A lone phenylalanine, set in a loop, is the only aromatic residue at our site on the UPF0340 protein GX138_01700 from a Bacillota bacterium. We approach it with a 66-residue minibinder that has no reliable pose at the outset. Every structure and binding outcome here is a computational estimate, and none has been measured.

Target: MDPAALKQEAEDVVLEIVEKGKLQPGQLLVVGCSTSEIRGKRIGSDSSAETAAYVYEGLVGAAQKAGILLAFQGCEHINRSLVVPLQFAEKYDLTQVNVIPVAEAGGAMSAHAYKNYPDSIVVSDLDGRAHAGLDIGNTFIAMHLRKVAVPLRLNHNSIGEAAVQAAYTRLPLVGGQRAVYSLAQEPNRS

Starting binder: NSDDPDEEFEEIMWEIMYSLEKYGQGFAEENGIEELHKIIRQVLRELHKYFKEKYGDKFKVKDIFN

The two are predicted to dock like this:
Amino acid sequence: MDPAALKQEAEDVVLEIVEKGKLQPGQLLVVGCSTSEIRGKRIGSDSSAETAAYVYEGLVGAAQKAGILLAFQGCEHINRSLVVPLQFAEKYDLTQVNVIPVAEAGGAMSAHAYKNYPDSIVVSDLDGRAHAGLDIGNTFIAMHLRKVAVPLRLNHNSIGEAAVQAAYTRLPLVGGQRAVYSLAQEPNRS
Amino acid sequence: NSDDPDEEFEEIMWEIMYSLEKYGQGFAEENGIEELHKIIRQVLRELHKYFKEKYGDKFKVKDIFN
């Protein structure tokens, strides 16, 4: 794997999500990442940590440029707990947990983020607070999103050999003829 | 319903992924999350097959649910 290519692919994916999903500063993008899917048919753990590091730098670099926050989903061995910014966890009163993600129990990406993502903690759940999601390698992150997920069609649709899926979120549609959707308009029906 | 079968499929796919993970927690606790993910992939594969049969060449989403 070319390190510069992995970093660039990750950056391009995030910037496209921000652009097409119209993400605003301070909103959170949840990331699920399988380094084994990025590497494809490679066997063993050599370079899984390096793969995570290269991809992480692209993700964080793009997030910094856009002013958005990231969360990093851990694997099933830590109940898919997430590395999140402390400020986000406090804003939404998320439940901090005591586990430390490591490569063998957390996955390479969450382990890397735990060591390197400044001012972050590990939480059990996002409580459906993520504004957008990026799934690198089909890890399943949809449960972390606010309702309602809107699929994104990305031109940048892979990182290494991993397929990428993404969504942003919109407000749920509620009400009907009598509901008001703008303060300058009232329903005129009996 | 949109006139774009790819968009319709993708919207349903994300709802299925959300719903099955959220409400399949009891199954995952007893059988492992990997077994739940196998079920989700199989459901998505069947949905993909249905859309392919219904819309033919208008439906361009690839089957990535192996």

## E10I/Y18E

Suppose we introduce E10I/Y18E into the binder's first helix, where neither Glu10 nor Tyr18 has an established contact. What happens to binding? It is predicted to weaken. The candidate also lacks a reliable pose, so contacts cannot tell us why, and the starting sequence remains our working design.

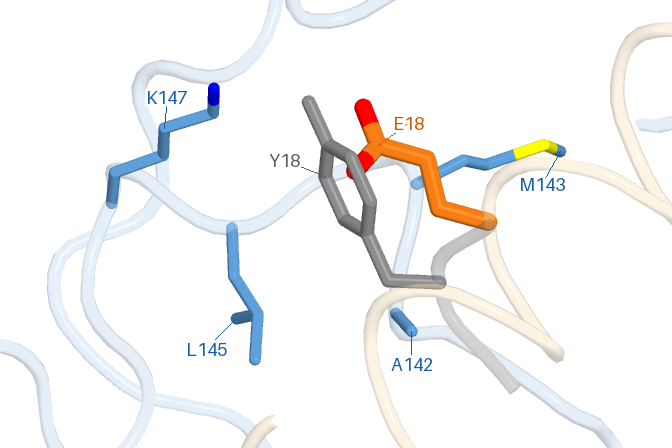
Y18E is shown with target Ala142, Met143, Leu145 and Lys147, with the old side chain gray, the new one orange and the target's residues blue. Each close-up shows one of several predicted models, with close polar atoms joined by dashes; a bond that most other predictions lack is treated as absent in the text.

## E7D/F65Y

Binder Glu7 and Phe65 likewise have no known partners. Is the target bound less tightly after E7D/F65Y? No, far more tightly in the prediction, and this becomes the working design. A pose emerges in which Asp7 forms a salt bridge with target Arg153, while Tyr65, in the binder's tail, packs against target Asn138 and Phe140 and hydrogen-bonds to Gln165. Both may help fix the binder in place.

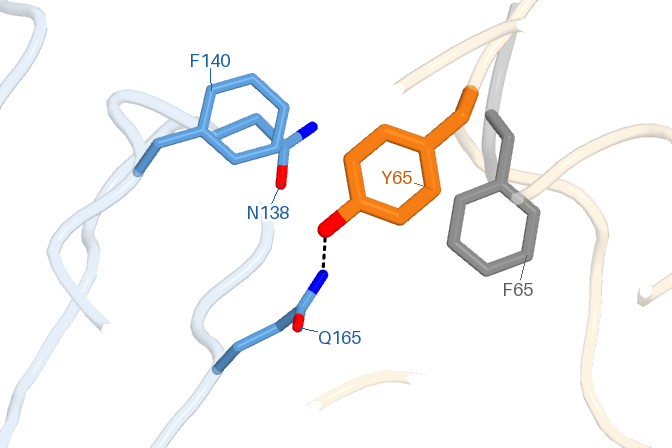
F65Y is shown with target Asn138, Phe140 and Gln165.

## E10M/M13Q/I33W

Binder Glu10 now rests on target Pro151 and pairs with Arg153, Met13 grazes Gln165, and Ile33, in the second helix, lies against Glu76 and Arg80. Is E10M/M13Q/I33W likely to harm binding? No, it is predicted to help, and we keep all three.

Met10 gives up the salt bridge but packs on Pro151 and Arg153, which gains binder Asp4 as a partner. Gln13 hydrogen-bonds to Gln165, and Trp33 extends its reach to target Met143. Broader packing and the new bond may share the credit.

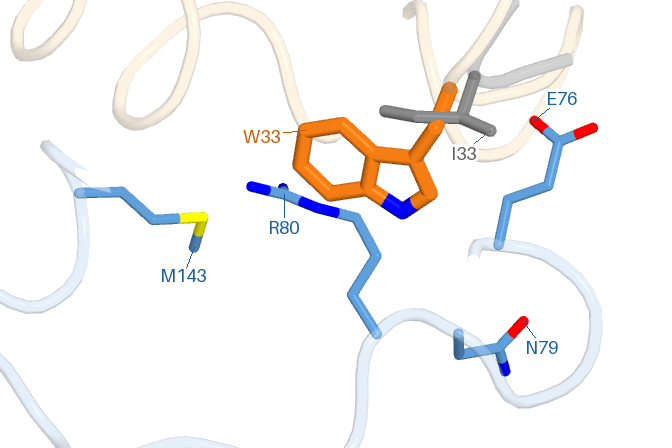
I33W is shown with target Glu76, Asn79, Arg80 and Met143.

## Y18I/Y65T

Binder Tyr18 covers target Ala142, Met143 and Lys147, and Tyr65 meets Asn138, Phe140 and Gln165. Would you call Y18I/Y65T enhancing, neutral or detrimental? Detrimental to predicted affinity, so the tyrosines stay. Ile18 retains only Ala142, and Thr65 makes no lasting contact. Short, branched side chains probably cannot span the surfaces the rings cover.

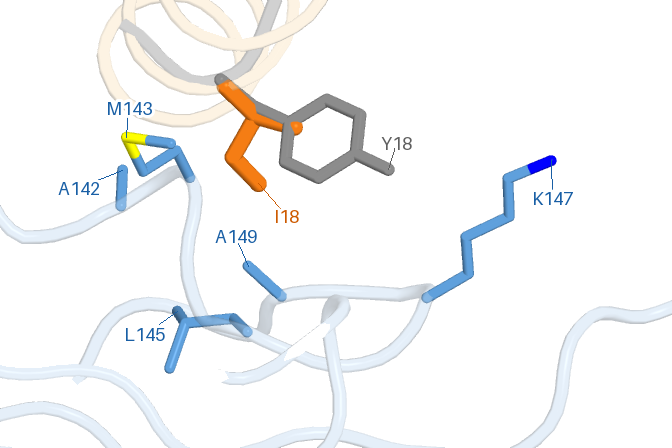
Y18I is shown with target Ala142, Met143, Leu145, Lys147 and Ala149.

## D4K/E21M/L44Y

Suppose we make D4K/E21M/L44Y. Binder Asp4 pairs with target Arg153, and Leu44 has no steady partner. Glu21 pairs with target Arg80, packs on Phe140 and Met143, and hydrogen-bonds to the Met143 backbone. What happens? Predicted binding weakens greatly, and we discard the candidate. No reliable pose remains. Removing two acids that face arginines, and making one a lysine, is a plausible cause, though Tyr44 may contribute.

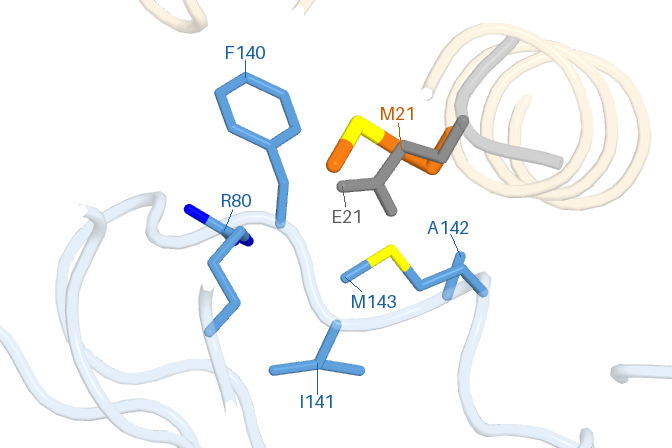
E21M is shown with target Arg80, Phe140, Ile141, Ala142 and Met143.

## E11D/K22E/Y65I

Binder Glu11 leans on target Pro151, Lys22 hydrogen-bonds to the Met143 backbone, and Tyr65 sits by Asn138, Phe140 and Gln165. Is the target held less tightly after E11D/K22E/Y65I? Yes, much less in the prediction, so the working design stands.

Asp11 and Glu22 only brush their partners, and Ile65 keeps Asn138 alone. Lost reach probably matters, as may lost hydrogen bonds: neither glutamate nor isoleucine normally donates one from its side chain.

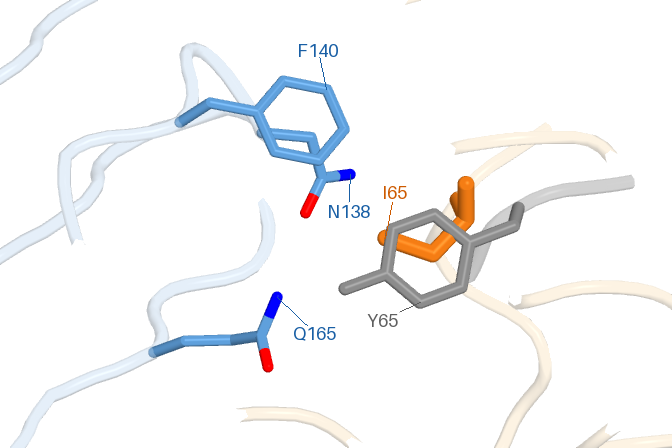
Y65I is shown with target Asn138, Phe140 and Gln165.

## E11Q/E21Y/I40R

Is E11Q/E21Y/I40R likely to be harmful, given that binder Glu11 touches target Pro151, Glu21 bonds to Arg80 and the Met143 backbone, and Ile40 packs on Phe140? Yes, predicted binding falls, and we move on without it.

Gln11 adds a hydrogen bond to the target's Ala149 backbone, and Arg40 still meets Phe140. Tyr21 preserves the packing but loses both the salt bridge and the backbone bond, suggesting that bulk cannot replace the carboxylate.

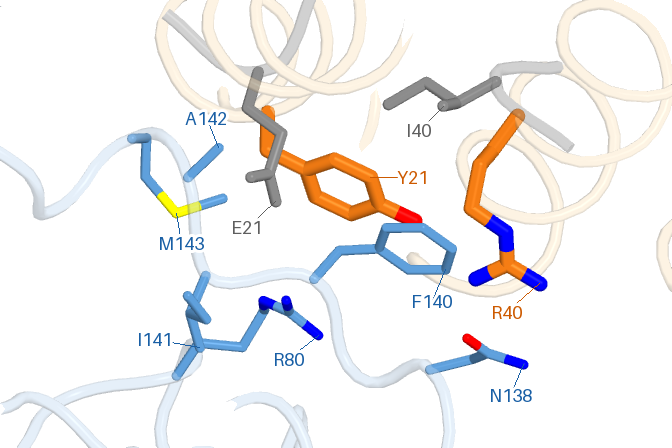
E21Y and I40R are shown with target Arg80, Asn138, Phe140, Ile141, Ala142 and Met143.

## D7E/M10L

Binder Asp7 pairs with target Arg153, and Met10 lies across Pro151 and Arg153. Is the conservative D7E/M10L enhancing, neutral or detrimental? Strongly detrimental to computed affinity, and we reject it. The pose becomes unreliable, as it is in both earlier sequences with Glu7. Side-chain length may matter here as well as charge, although branching at Leu10 could also be responsible.

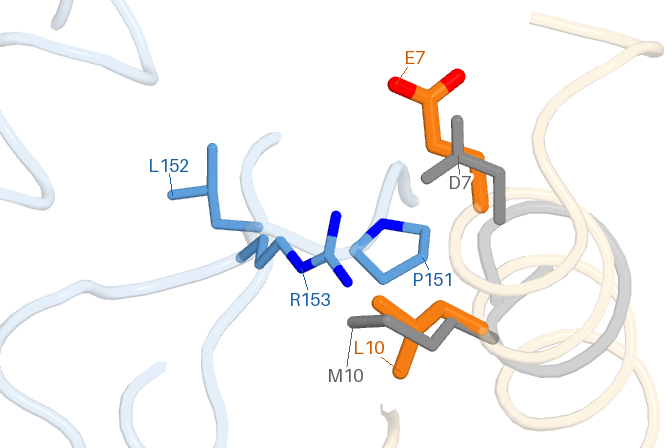
M10L and D7E are shown with target Pro151, Leu152 and Arg153.

## Q13E/W33E

Suppose Q13E/W33E replaces binder Gln13, bonded to target Gln165, and Trp33, packed on Glu76, Arg80 and Met143. What follows? Little change in predicted binding, so the working design stays as it is. Glu13 keeps the hydrogen bond. Glu33 loses Met143 but touches target Glu76 and Asn79 and forms a salt bridge with Arg80. Charge pairing may compensate for the missing ring.

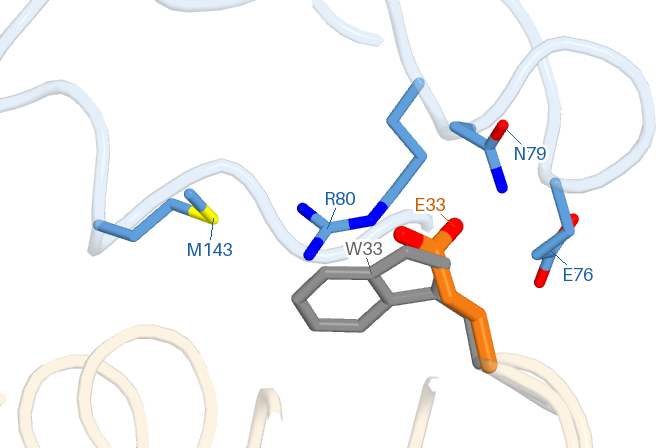
W33E is shown with target Glu76, Asn79, Arg80 and Met143.

## D6E/E46D/Y50E

Binder Asp6 scarcely reaches target Arg153, while Glu46 and Tyr50 have no steady partners. Does D6E/E46D/Y50E loosen binding? No, it is predicted to tighten it, and this is our new working design. Glu6 forms a salt bridge with Arg153, presumably thanks to its extra methylene. Asp46 and Glu50 remain off the interface, though indirect effects are possible.

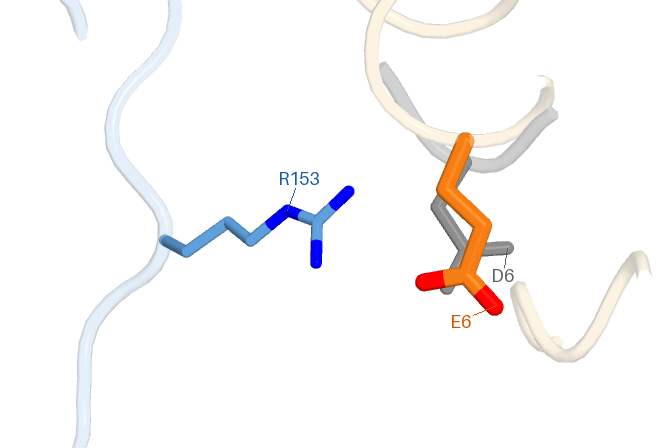
D6E is shown with target Arg153.

## E21D/I40V

Binder Glu21 pairs with target Arg80, packs on Phe140, Ala142 and Met143, and now bonds to the backbones of the last two. Ile40 rests on Phe140. Is shortening both through E21D/I40V harmful? Yes, severely in the prediction, so we retain the longer pair.

Val40 still touches Phe140. Asp21 keeps the salt bridge and Met143 packing but loses the rest. Glutamate's length seems to let it serve arginine and backbone together.

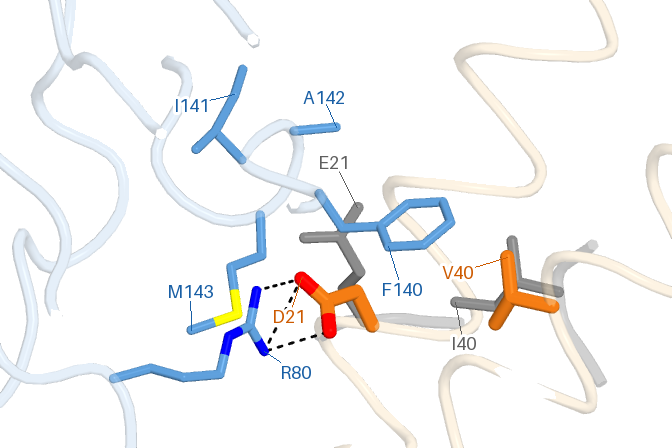
E21D and I40V are shown with target Arg80, Phe140, Ile141, Ala142 and Met143.

## E11Y/W14L

Binder Glu11 touches target Pro151, while Trp14 nestles among Ile141, Ala142, Leu145, Ala149, Pro151, Gln165, Ala166 and Ala167. Is E11Y/W14L enhancing, neutral or detrimental? Detrimental, says the prediction, and we set it aside. Tyr11 adds target Val150, but Leu14 reaches only Ala149, Val150, Pro151 and Ala167. Leucine probably underfills this largely nonpolar patch.

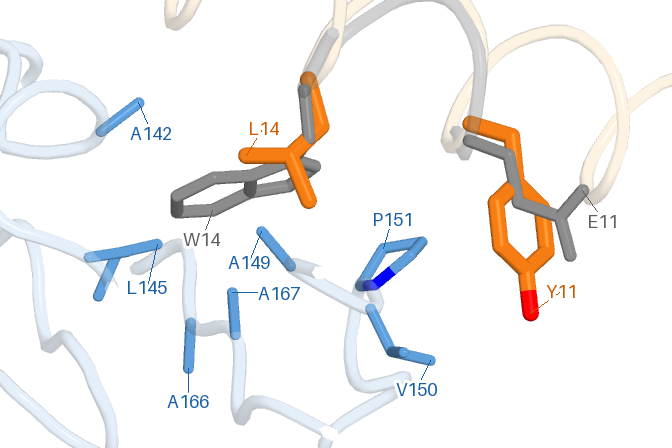
W14L and E11Y are shown with target Ala142, Leu145, Ala149, Val150, Pro151, Ala166 and Ala167.

## D7V/L44F

Suppose we try D7V/L44F, where binder Asp7 pairs with target Arg153 and Leu44 skims Phe140. What becomes of binding? It is expected to weaken sharply, so neither mutation is kept. Phe44 gains nothing, and Val7 hardly meets Arg153. Binder Met10 also loses Arg153, and Gln13 and Ile64 lose their Gln165 contacts. The Asp7 salt bridge may steady this whole region.

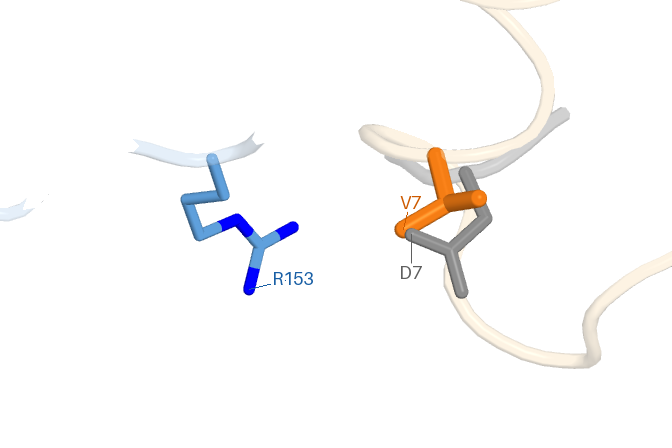
D7V is shown with target Arg153.

## E11A/L44H

Binder Glu11 packs on target Pro151, and Leu44 lies at the edge of Phe140. Is the target bound less tightly after E11A/L44H? Yes, far less in the prediction, and the working design holds.

Ala11 only grazes Pro151, His44 has no steady partner, and binder Met10 and Arg41 lose their packing on Arg153 and Phe140, respectively. These modest losses do not fully explain the drop. Leu44 may support the binder's own fold.

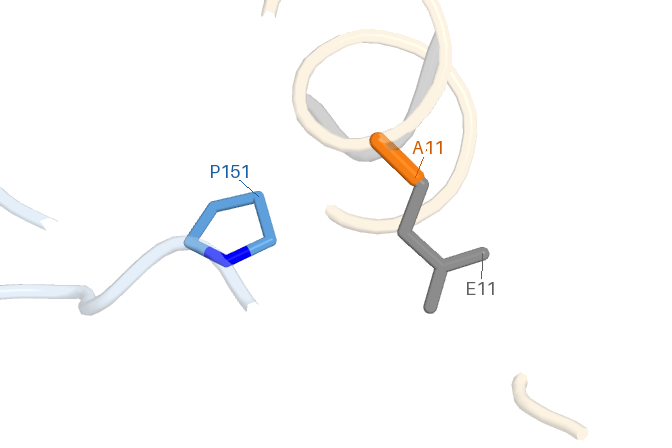
E11A is shown with target Pro151.

## E35A/V43A

Binder Glu35 and Val43, in the second helix, make no lasting target contact. Is E35A/V43A harmful? No, it is predicted to be beneficial, and we adopt it. Neither alanine engages the target, and the only added contact is binder Glu6 packing on Arg153. Contacts explain little here, though alanine's preference for helices may steady the fold.

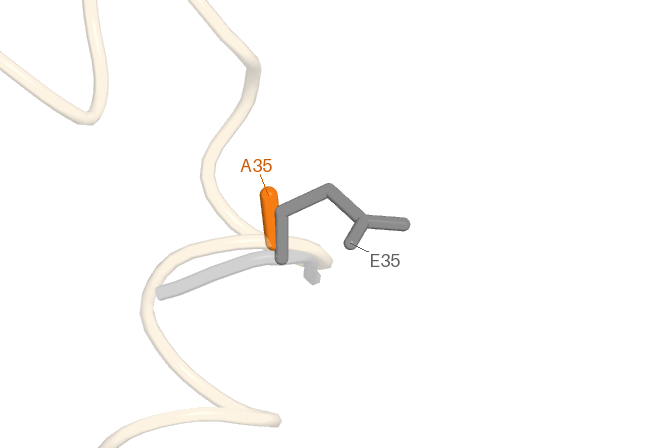
E35A is shown with no target residue close enough to draw.

## What the target wants

This last candidate is the best overall, with a confidently modelled interface and far better predicted binding than the start. It carries E7D/F65Y, E10M/M13Q/I33W, D6E/E46D/Y50E and E35A/V43A.

Final binder: NSDDPEDEFMEIQWEIMYSLEKYGQGFAEENGWEALHKIIRQALRDLHKEFKEKYGDKFKVKDIYN

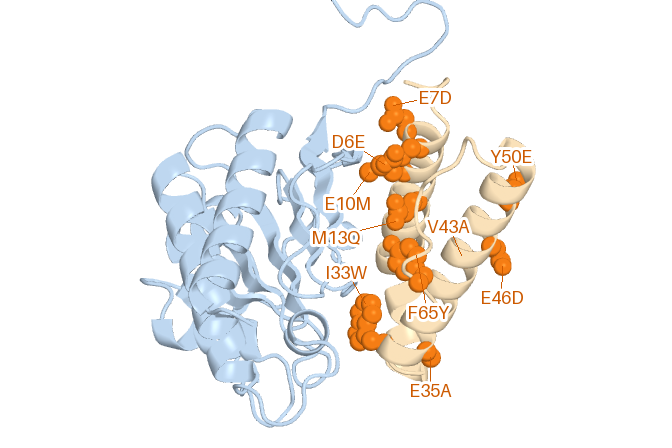
The final complex is shown with the target pale blue, the binder pale orange and side chains that differ from the start as orange spheres.

Because mutations come in groups, individual preferences remain inferences. The predictions favor acids of the appropriate length facing the target's arginines: binder Asp4, Glu6 and Asp7 around Arg153, and Glu21 reaching both Arg80 and the backbone of Ala142 and Met143.

They also favor large aromatics, with binder Trp14 on the nonpolar patch, Tyr18 over target Ala142, Met143 and Lys147, and Tyr65 against Phe140 and bonded to Gln165. Binder Met10 and Glu11 supply long side chains over target Pro151, and Ile40 adds packing on Phe140. Positions 13 and 33 appear more tolerant, accepting glutamates together.

The predictions discourage shrinking those aromatics, removing the acids that face arginines, or putting a ring in place of Leu44. Even swapping aspartate and glutamate looks risky at binder positions 7, 11 and 21.